The target is YhcF, a DNA-binding transcriptional regulator of the GntR family.

Target sequence: MIIEVEPRGPLPPYEQIRRQILALVVSGELAPGARLPTIRQLSGDLNVAPNTVARAFRELEAVGVLSSRRRHGTSVTDDAREHARAALSGAAPPPAAGTAPPTRPPDLEEAARAFTAHAHGLGHGLDEALEAVRRSW

Starting nanobody, numbered sequentially along the chain: QVQLQESGGGLVQAGGSLRLSCKASGIILRFFDVTWYRQAPGKERELVALILVGGFAVTVDSVKGRFTISRDNVQNTVYLEMNNLKPEDTAVYYCNARDWPVGINYWGQGTQVTVSS

Backbone model:
């Protein structure tokens, strides 16, 4: 299993780890039943805080991709590929034919609520969240 | 308005190569995960290759070693290089761009790839 973290990239390190594990599961490189490195080992290999890896693992467990057991470590679940595809896609399949005009997301308020919840979960206030949006625009 | 436009499909003999392009307007693709899917007649759409924000890329086992996904941030384009094509690769190929953190998805209309024996 090869994972890469870019400390100065546009995504937080825990999100990079989470998404790369999802991609490896979806591709079949991480098969059901495969064991992951421990949080301590992976955090050392990636040079990130253990809480960064722990957060990624918790989120992957929450969507049914990983399962952790005391003294048995963390492994890929039997249904992980289906769950990983859902977590990476997030949307309905395209229409069978035709060029539909591109559309804005139909619910900007829902997108803003999701971002706001995430920013609060990271401990940021409104001004910090707005500045992050401006920098990313 | 946002558009993803696939191009580069066509008819090719088995063993040949094609390069598909997914060019975006209205968004900056480097902030998006981009996935190539394909759908053959009568079959479910399947993921073929994925490139994440930051450049981490994977391909599924059925195309591993033959297909390569890449990103050109200057051209605002993601490519799928397809080598050693086989008749079973015949499908409509779609690109999908998904942003982080809000999870909004954009789709292209698809480009046909046909591989003859």
């Amino acid at each position: 299993m090869i994972i890469e973290v870019e400390p100065r990239g546009p995504l937080p390190p825990y999100e990079q780890i989470r998404r790369q594990i999802l991609a490896l599961v979806v591709s079949g490189e991480l098969a059901p039943g495969a064991r992951l490195p421990t949080i301590r080992q992976l955090s050392g290999d990636l040079n990130v805080a253990p809480n960064t890896v722990a957060r990624a693992f918790r989120e992957l467990e929450a969507v049914g991709v990983l399962s952790s057991r005391r003294r048995h470590g963390t492994s890929v679940t039997d249904d992980a590929r289906e769950h990983a595809r859902a977590a990476l896609s997030g949307a309905a399949p395209p229409p069978a034919a035709g060029t539909a005009p591109p559309t804005r997301p139909p619910d900007l308020e829902e997108a803003a609520r999701a971002f706001t919840a995430h920013a609060h979960g990271l401990g940021h206030g409104l001004d910090e969240a707005l500045e992050a949006v401006r920098r990313s625009w | 308005q946002v558009q993803l436009q696939e191009s580069g499909g066509g008819l090719v003999q088995a063993g040949g190569s094609l390069r598909l392009s997914c060019k975006a307007s209205g968004i900056i693709l480097r902030f998006f995960d981009v996935t190539w899917y394909r759908q053959a007649p009568g079959k479910e759409r399947e993921l073929v290759a994925l490139i994440l924000v930051g450049g981490f890329a994977v391909t599924v086992d059925s195309v591993k070693g033959r297909f390569t996904i890449s990103r050109d941030n200057v051209q605002n384009t993601v490519y799928l290089e397809m080598n050693n094509l086989k008749p079973e690769d015949t499908a409509v190929y779609y690109c999908n761009a998904r942003d982080w953190p809000v999870g909004i998805n954009y789709w292209g209309q698809g480009t046909q790839v046909t591989v003859s024996s």

All structures and binding changes here are computed predictions, not laboratory measurements.

Is this binder improved by F31Y/V102F? In CDR1, Phe31 rests on target Pro10, while Val102 in CDR3 grazes target Ala111. It appears so: predicted binding improves, and the variant becomes the working design. Tyr31 keeps Pro10 and adds target His120 and Gly121, Phe102 meets target His118, and binder Trp100 picks up target Ala117. The larger side chains probably cover this helix better, though neither edit can be credited alone.

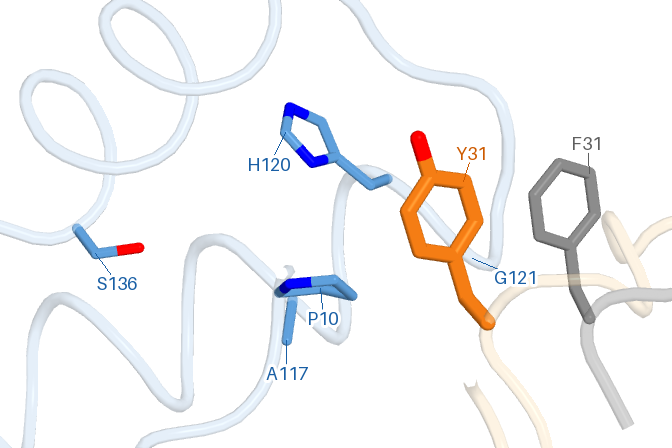
F31Y beside target Pro10, Ala117, His120 and Gly121, with the old side chain gray, the new one orange and target residues blue. Only one of the repeated predictions is pictured each time, with dashes for its possible hydrogen bonds; the discussion ignores those that don't recur across predictions.

Does G26S/F56D/V58I/I104K damage binding? In CDR2, Phe56 covers target Gln20, Ala23 and Leu24, and Val58 meets target Ala23 and Ser27. Binder Gly26 and Ile104 make only glancing contact. It does; predicted binding suffers badly. No reliable pose emerges, but replacing an aromatic ring with a charge on a largely nonpolar patch is a plausible cause.

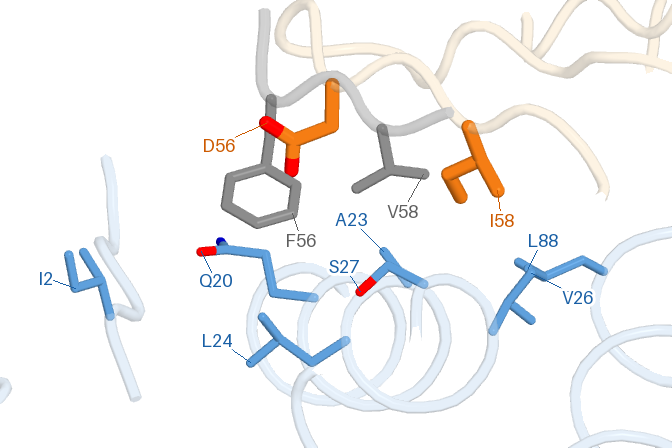
V58I and F56D near target Gln20, Ala23, Leu24 and Ser27.

Would I28N/F32Y/D99G/G103N be preferred over the working design? In CDR1, Ile28 shares a backbone hydrogen bond with target Gly121 and touches Gly123, while Phe32 leans on Gly121. In CDR3, Asp99 hydrogen-bonds to target His118, and Gly103 has no steady partner. Yes, it is predicted to bind better, and all four edits carry forward. Asn28 and Tyr32 retain the Gly121 contacts, while Gly99 and Asn103 skim target Arg19. The benefit may be indirect: binder Asp33 now nestles against its salt-bridge partner Arg19, and binder Arg98 gains a hydrogen bond to the backbone of target Leu88.

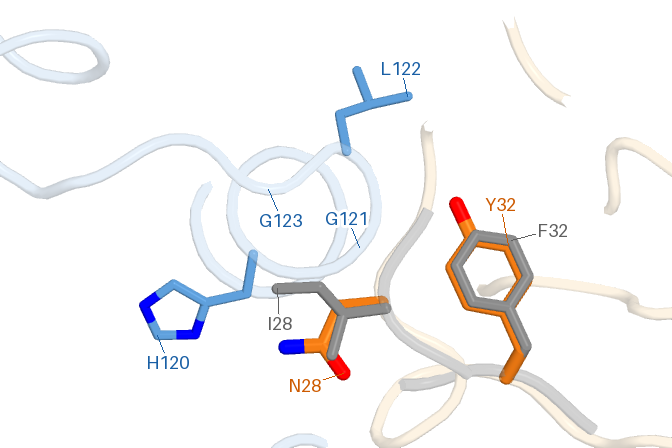
I28N and F32Y beside target His120, Gly121, Leu122 and Gly123.

Which direction does binding move with V34T/N105G? Val34 in CDR1 has no lasting contact, and Asn105 in CDR3 brushes target Ser89. Nowhere; the prediction stays about flat, so the edits are left behind. Neither new residue engages the target. Binder Arg98 trades a hydrogen bond to the target backbone at Ala87 for one at Ser89, apparently an even exchange.

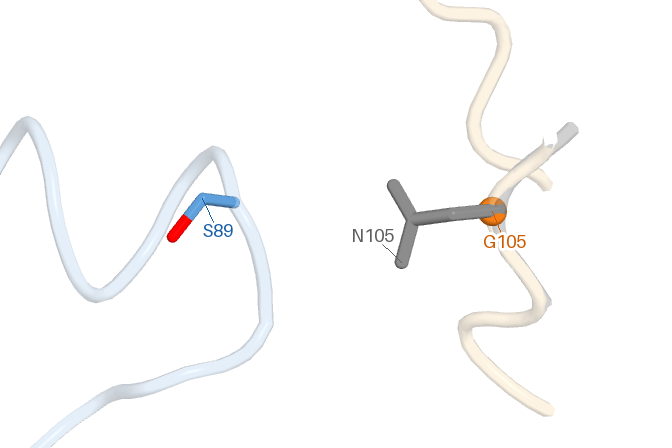
N105G beside target Ser89.

Does R30E/N105G improve the binder? Arg30 in CDR1 has no steady partner, and binder Asn105 has only its light touch on target Ser89. It appears not; predicted binding hardly changes. Binder Arg98 makes the same trade, and Trp100 slips off target Leu11. Glu30 stays out of contact, which probably explains why reversing the charge is tolerated.

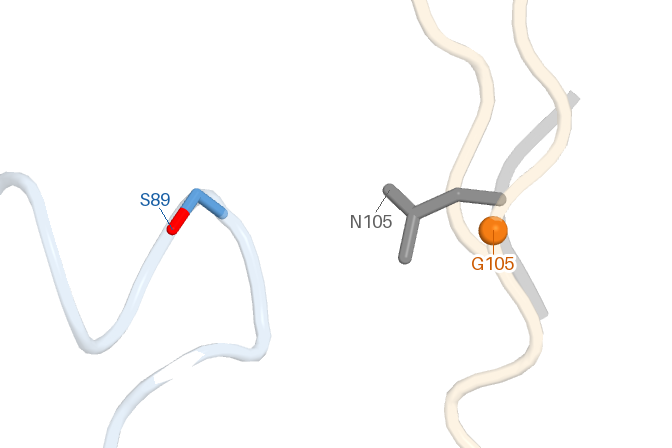
N105G with target Ser89 nearby.

Does R30E/V34T, pairing the edits at those unengaged CDR1 positions, harm binding? It doesn't; modelled binding is stable, and the working design stands. Neither Glu30 nor Thr34 finds a partner, suggesting that these side chains contribute little to recognition.

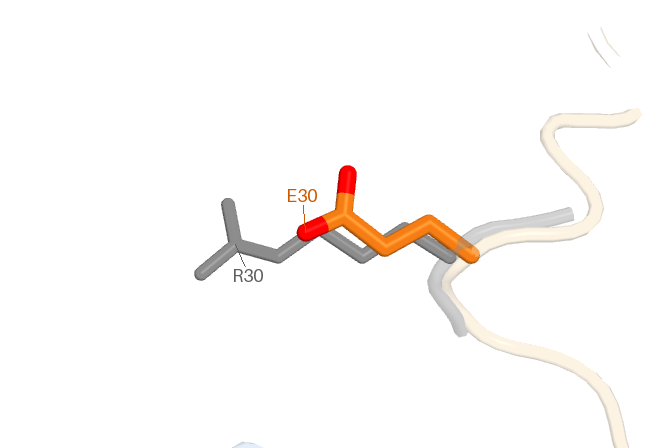
R30E, with no target residue close enough to draw.

Would L50A/F56W engage the target better than the working design? In CDR2, Leu50 spans target Ala23 and Leu88, and Phe56 lies along target Gln20, Ala23 and Leu24. No, the working design is predicted to bind far better. Trp56 keeps the same partners, but Ala50 loses contact, and framework Leu47 leaves target Val26. Shortening the leucine probably opens a hydrophobic gap, although the bulkier tryptophan may share the blame.

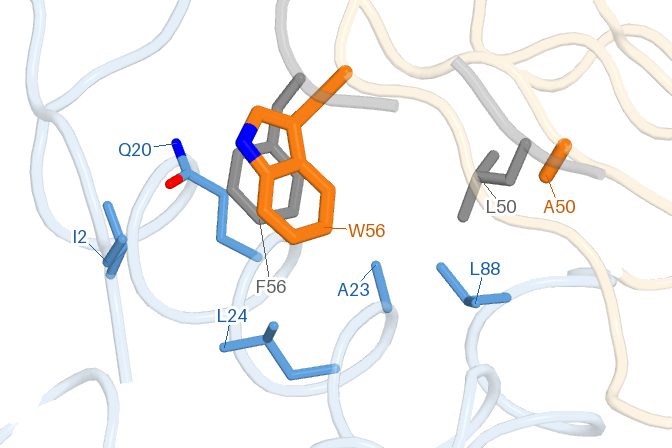
F56W and L50A among target Gln20, Ala23, Leu24 and Leu88.

Which way does binding go with N28Y/Y31A/Y32V/D33N? In CDR1, Asn28, Tyr31 and Tyr32 converge on target Gly121, and Asp33 pairs with target Arg19. Sharply downward, the prediction says. There is no dependable pose to inspect, but removing aromatic surface while neutralizing a salt bridge could strip this loop of its grip.

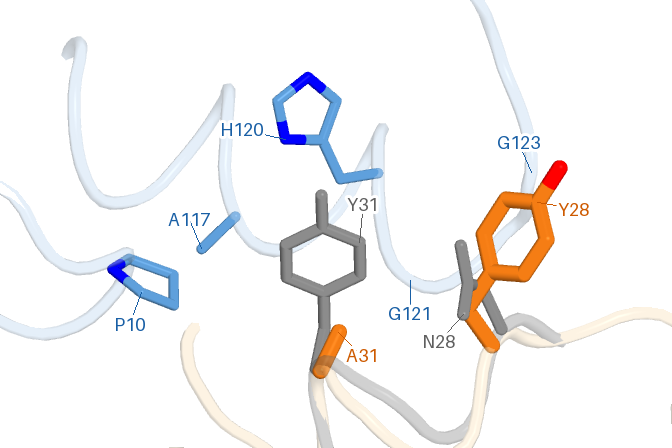
Y31A and N28Y laid onto the earlier design's pose, near target Pro10, His120, Gly121 and Gly123.

Is the binder improved by Y31S/R98Q? Binder Tyr31 bridges target Pro10, His120 and Gly121, while Arg98 in CDR3 hydrogen-bonds to the backbone of target Ala87 and Leu88. It appears not; predicted binding worsens greatly. Ser31 loses contact, Gln98 only skims target Leu88 through Gly90, and the pose shifts, taking binder Asn28 and Tyr32 off Gly121. The shorter side chains seem to loosen separate anchors at once.

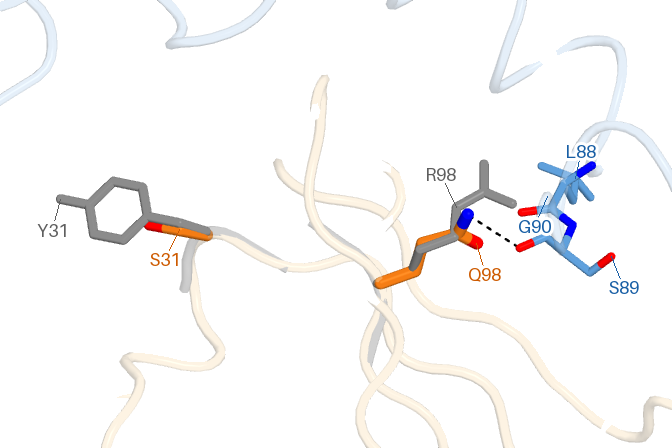
R98Q and Y31S with target Leu88, Ser89 and Gly90, the old binder laid onto the new pose.

Does R98L/G99D hurt binding? Binder Arg98 holds the target backbone at Ala87 and Leu88, and its neighbour Gly99 grazes target Arg19. It does; computed binding falls steeply. Leu98 rests on target Ser89, but its side chain cannot donate hydrogen bonds, a likely cost. Asp99 finds no steady partner, and packing is lost between binder Asp33 and Arg19 and between binder Trp100 and target Ala117.

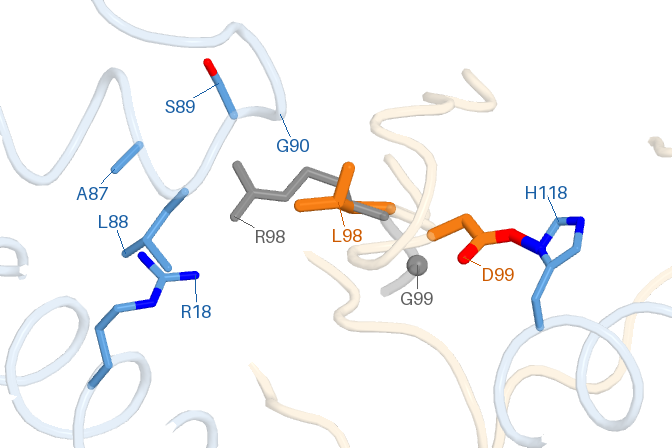
R98L and G99D near target Ala87, Leu88, Ser89 and His118.

Would I27R/V58L/T59Y/Y106H be the preferred binder? Ile27 in CDR1 brushes target Gly121 and Leu122. In CDR2, Val58 sits on target Ala23 and Ser27, and Thr59 grazes the latter; Tyr106 in CDR3 is unengaged. No, the prediction strongly favors the working design. Arg27 reaches target Arg135 and Ser136, and Leu58 adds target Leu24, while Tyr59 and His106 make only faint contact. However, the pose shifts, and binder Asn28 and Tyr31 lose target Gly121. The new contacts apparently cannot replace that CDR1 seating.

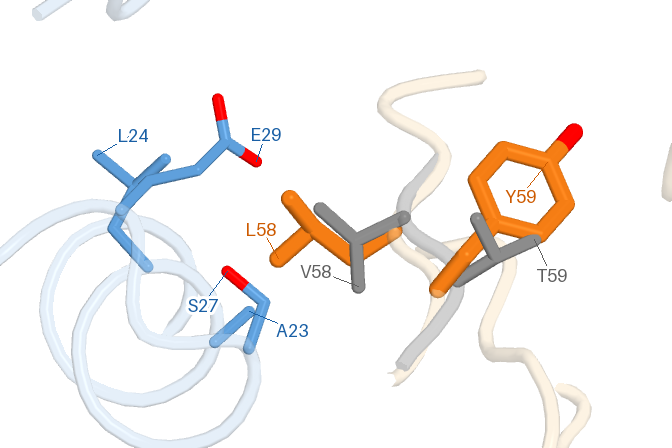
V58L and T59Y near target Ala23, Leu24, Ser27 and Glu29, the old binder laid onto the new pose.

Where does binding head with Y31I/L52Y/F102Y/Y106H? Binder Tyr31 covers target Pro10, His120 and Gly121, and Leu52 in CDR2 lies against target Arg19 and Gln20. In CDR3, Phe102 meets target His118, while Tyr106 has no partner. Downward, by a large predicted margin. No trustworthy pose remains to explain why, though reshaping several packed side chains together may spoil the fit.

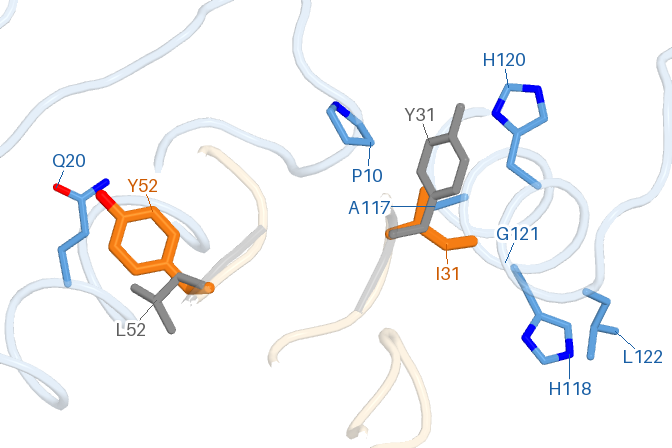
L52Y and Y31I laid onto the earlier design's pose, near target Pro10, Gln20, His120 and Gly121.

Does Y32F/N105S make a better binder? Binder Tyr32 leans on target Gly121, and binder Asn105 just reaches target Ser89. It appears not; the prediction is about level, and the edits are not kept. Phe32 preserves the Gly121 contact, while Ser105 has none. The ring at position 32 seems sufficient without its hydroxyl.

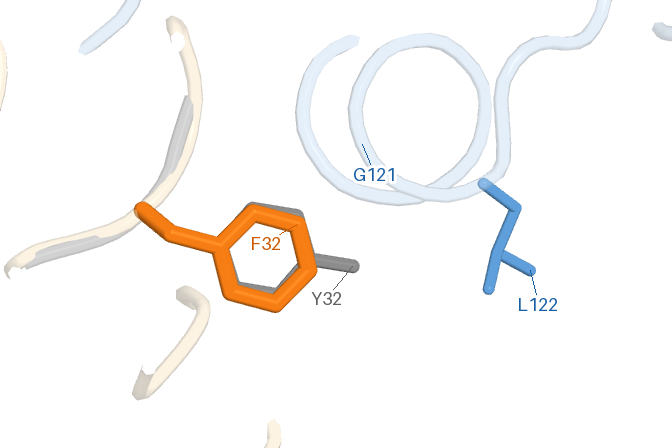
Y32F beside target Gly121 and Leu122.

Does Y31E/D33S weaken binding? It replaces both the CDR1 ring spanning target Pro10, His120 and Gly121 and the acid paired with target Arg19. It does; predicted binding suffers heavily. Ser33 hydrogen-bonds to Arg19, but Glu31 finds no partner, and the shifted pose separates binder Asn28 and Tyr32 from Gly121. Lost aromatic packing and lost charge pairing may both contribute.

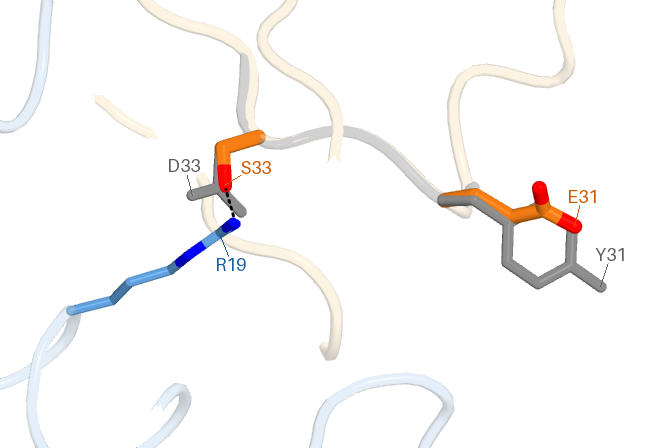
Y31E and D33S with target Arg19, the old binder laid onto the new pose.

Would N28F/V34T/V53I/G99D be favored over the working design? Binder Asn28 bonds to target Gly121, Val53 in CDR2 touches target Pro10 and Leu11, binder Gly99 skims target Arg19, and binder Val34 is unengaged. No, the working design is expected to bind better. Phe28 keeps the backbone bond and adds target Gly123, Thr34 and Ile53 change no contacts, and Asp99 bonds to target His118. Yet binder Arg98 loses its bond to target Ala87, and binder Asp33 again loses its packing on Arg19. Aspartate at 99 may constrain CDR3 unfavorably, though no step isolates it.

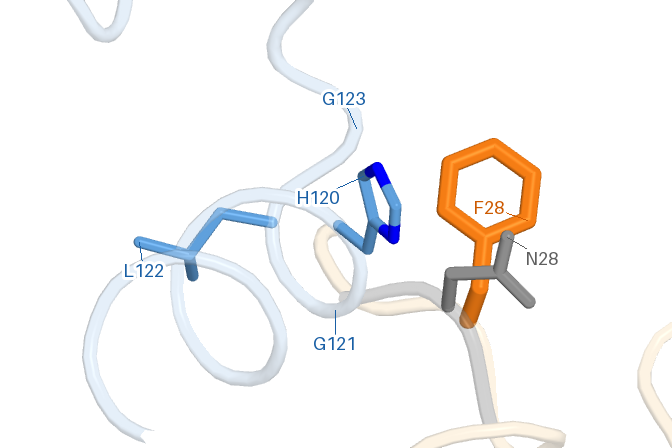
N28F near target His120, Gly121, Leu122 and Gly123.

Which direction does D33Y/L50N take binding? Binder Asp33 forms the salt bridge with target Arg19, and binder Leu50 fits against target Ala23 and Leu88. Far downward, as modelled. The complex has no convincing pose; plausibly, Arg19 loses its countercharge while a polar amide suits the hydrophobic patch poorly.

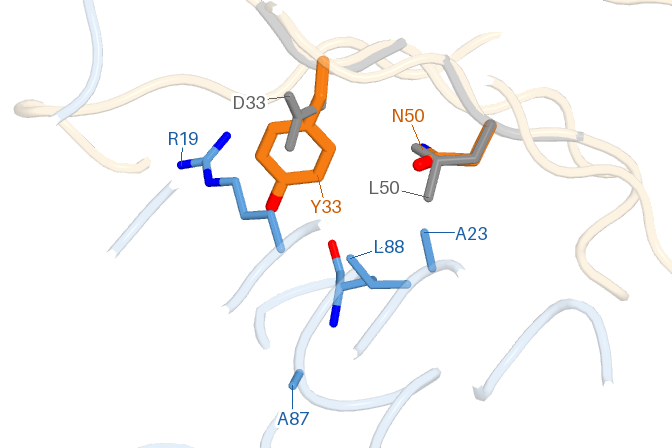
D33Y and L50N laid onto the earlier design's pose, near target Arg19, Ala23, Ala87 and Leu88.

The best design overall combines F31Y/V102F with I28N/F32Y/D99G/G103N. It has a confidently modelled interface and is predicted to bind far better than the starting nanobody.

Final sequence: QVQLQESGGGLVQAGGSLRLSCKASGINLRYYDVTWYRQAPGKERELVALILVGGFAVTVDSVKGRFTISRDNVQNTVYLEMNNLKPEDTAVYYCNARGWPFNINYWGQGTQVTVSS

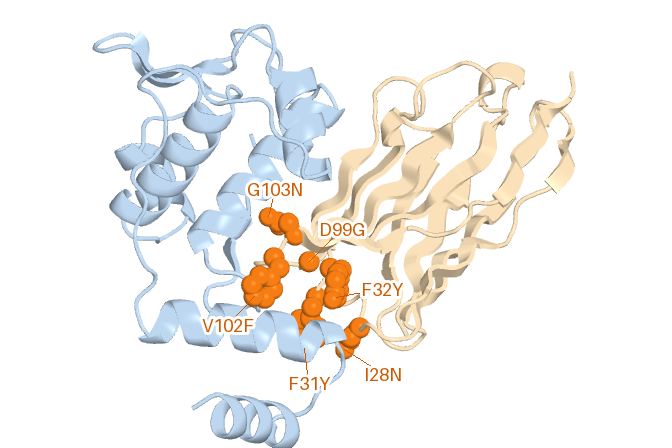
The final complex, with the target pale blue, the binder pale orange and side chains that differ from the start as orange spheres.

So what does YhcF want from a binder? Around target Ala114 through Gly121, the predictions favor aromatic cover: binder Tyr31, tyrosine or phenylalanine at 32, Trp100 and Phe102, supported by a backbone hydrogen bond from position 28. Along target Arg19 through Ser27, they favor hydrophobic side chains, here binder Leu47, Leu50, Leu52, Phe56 and Val58. Charges suit positions with specific partners: binder Asp33 opposite target Arg19, and binder Arg98 against the backbone of target Ala87 and Leu88. Glycine looks preferable to aspartate at binder position 99, while 30, 34 and 105 tolerate the edits tried.

Because edits come in groups, each single-position preference is an inference. Still, the predictions argue against removing the binder's ring at 31, neutralizing 33 or 98, making 50 small or polar, charging 56, or gaining new contacts at the price of pulling CDR1 off target Gly121.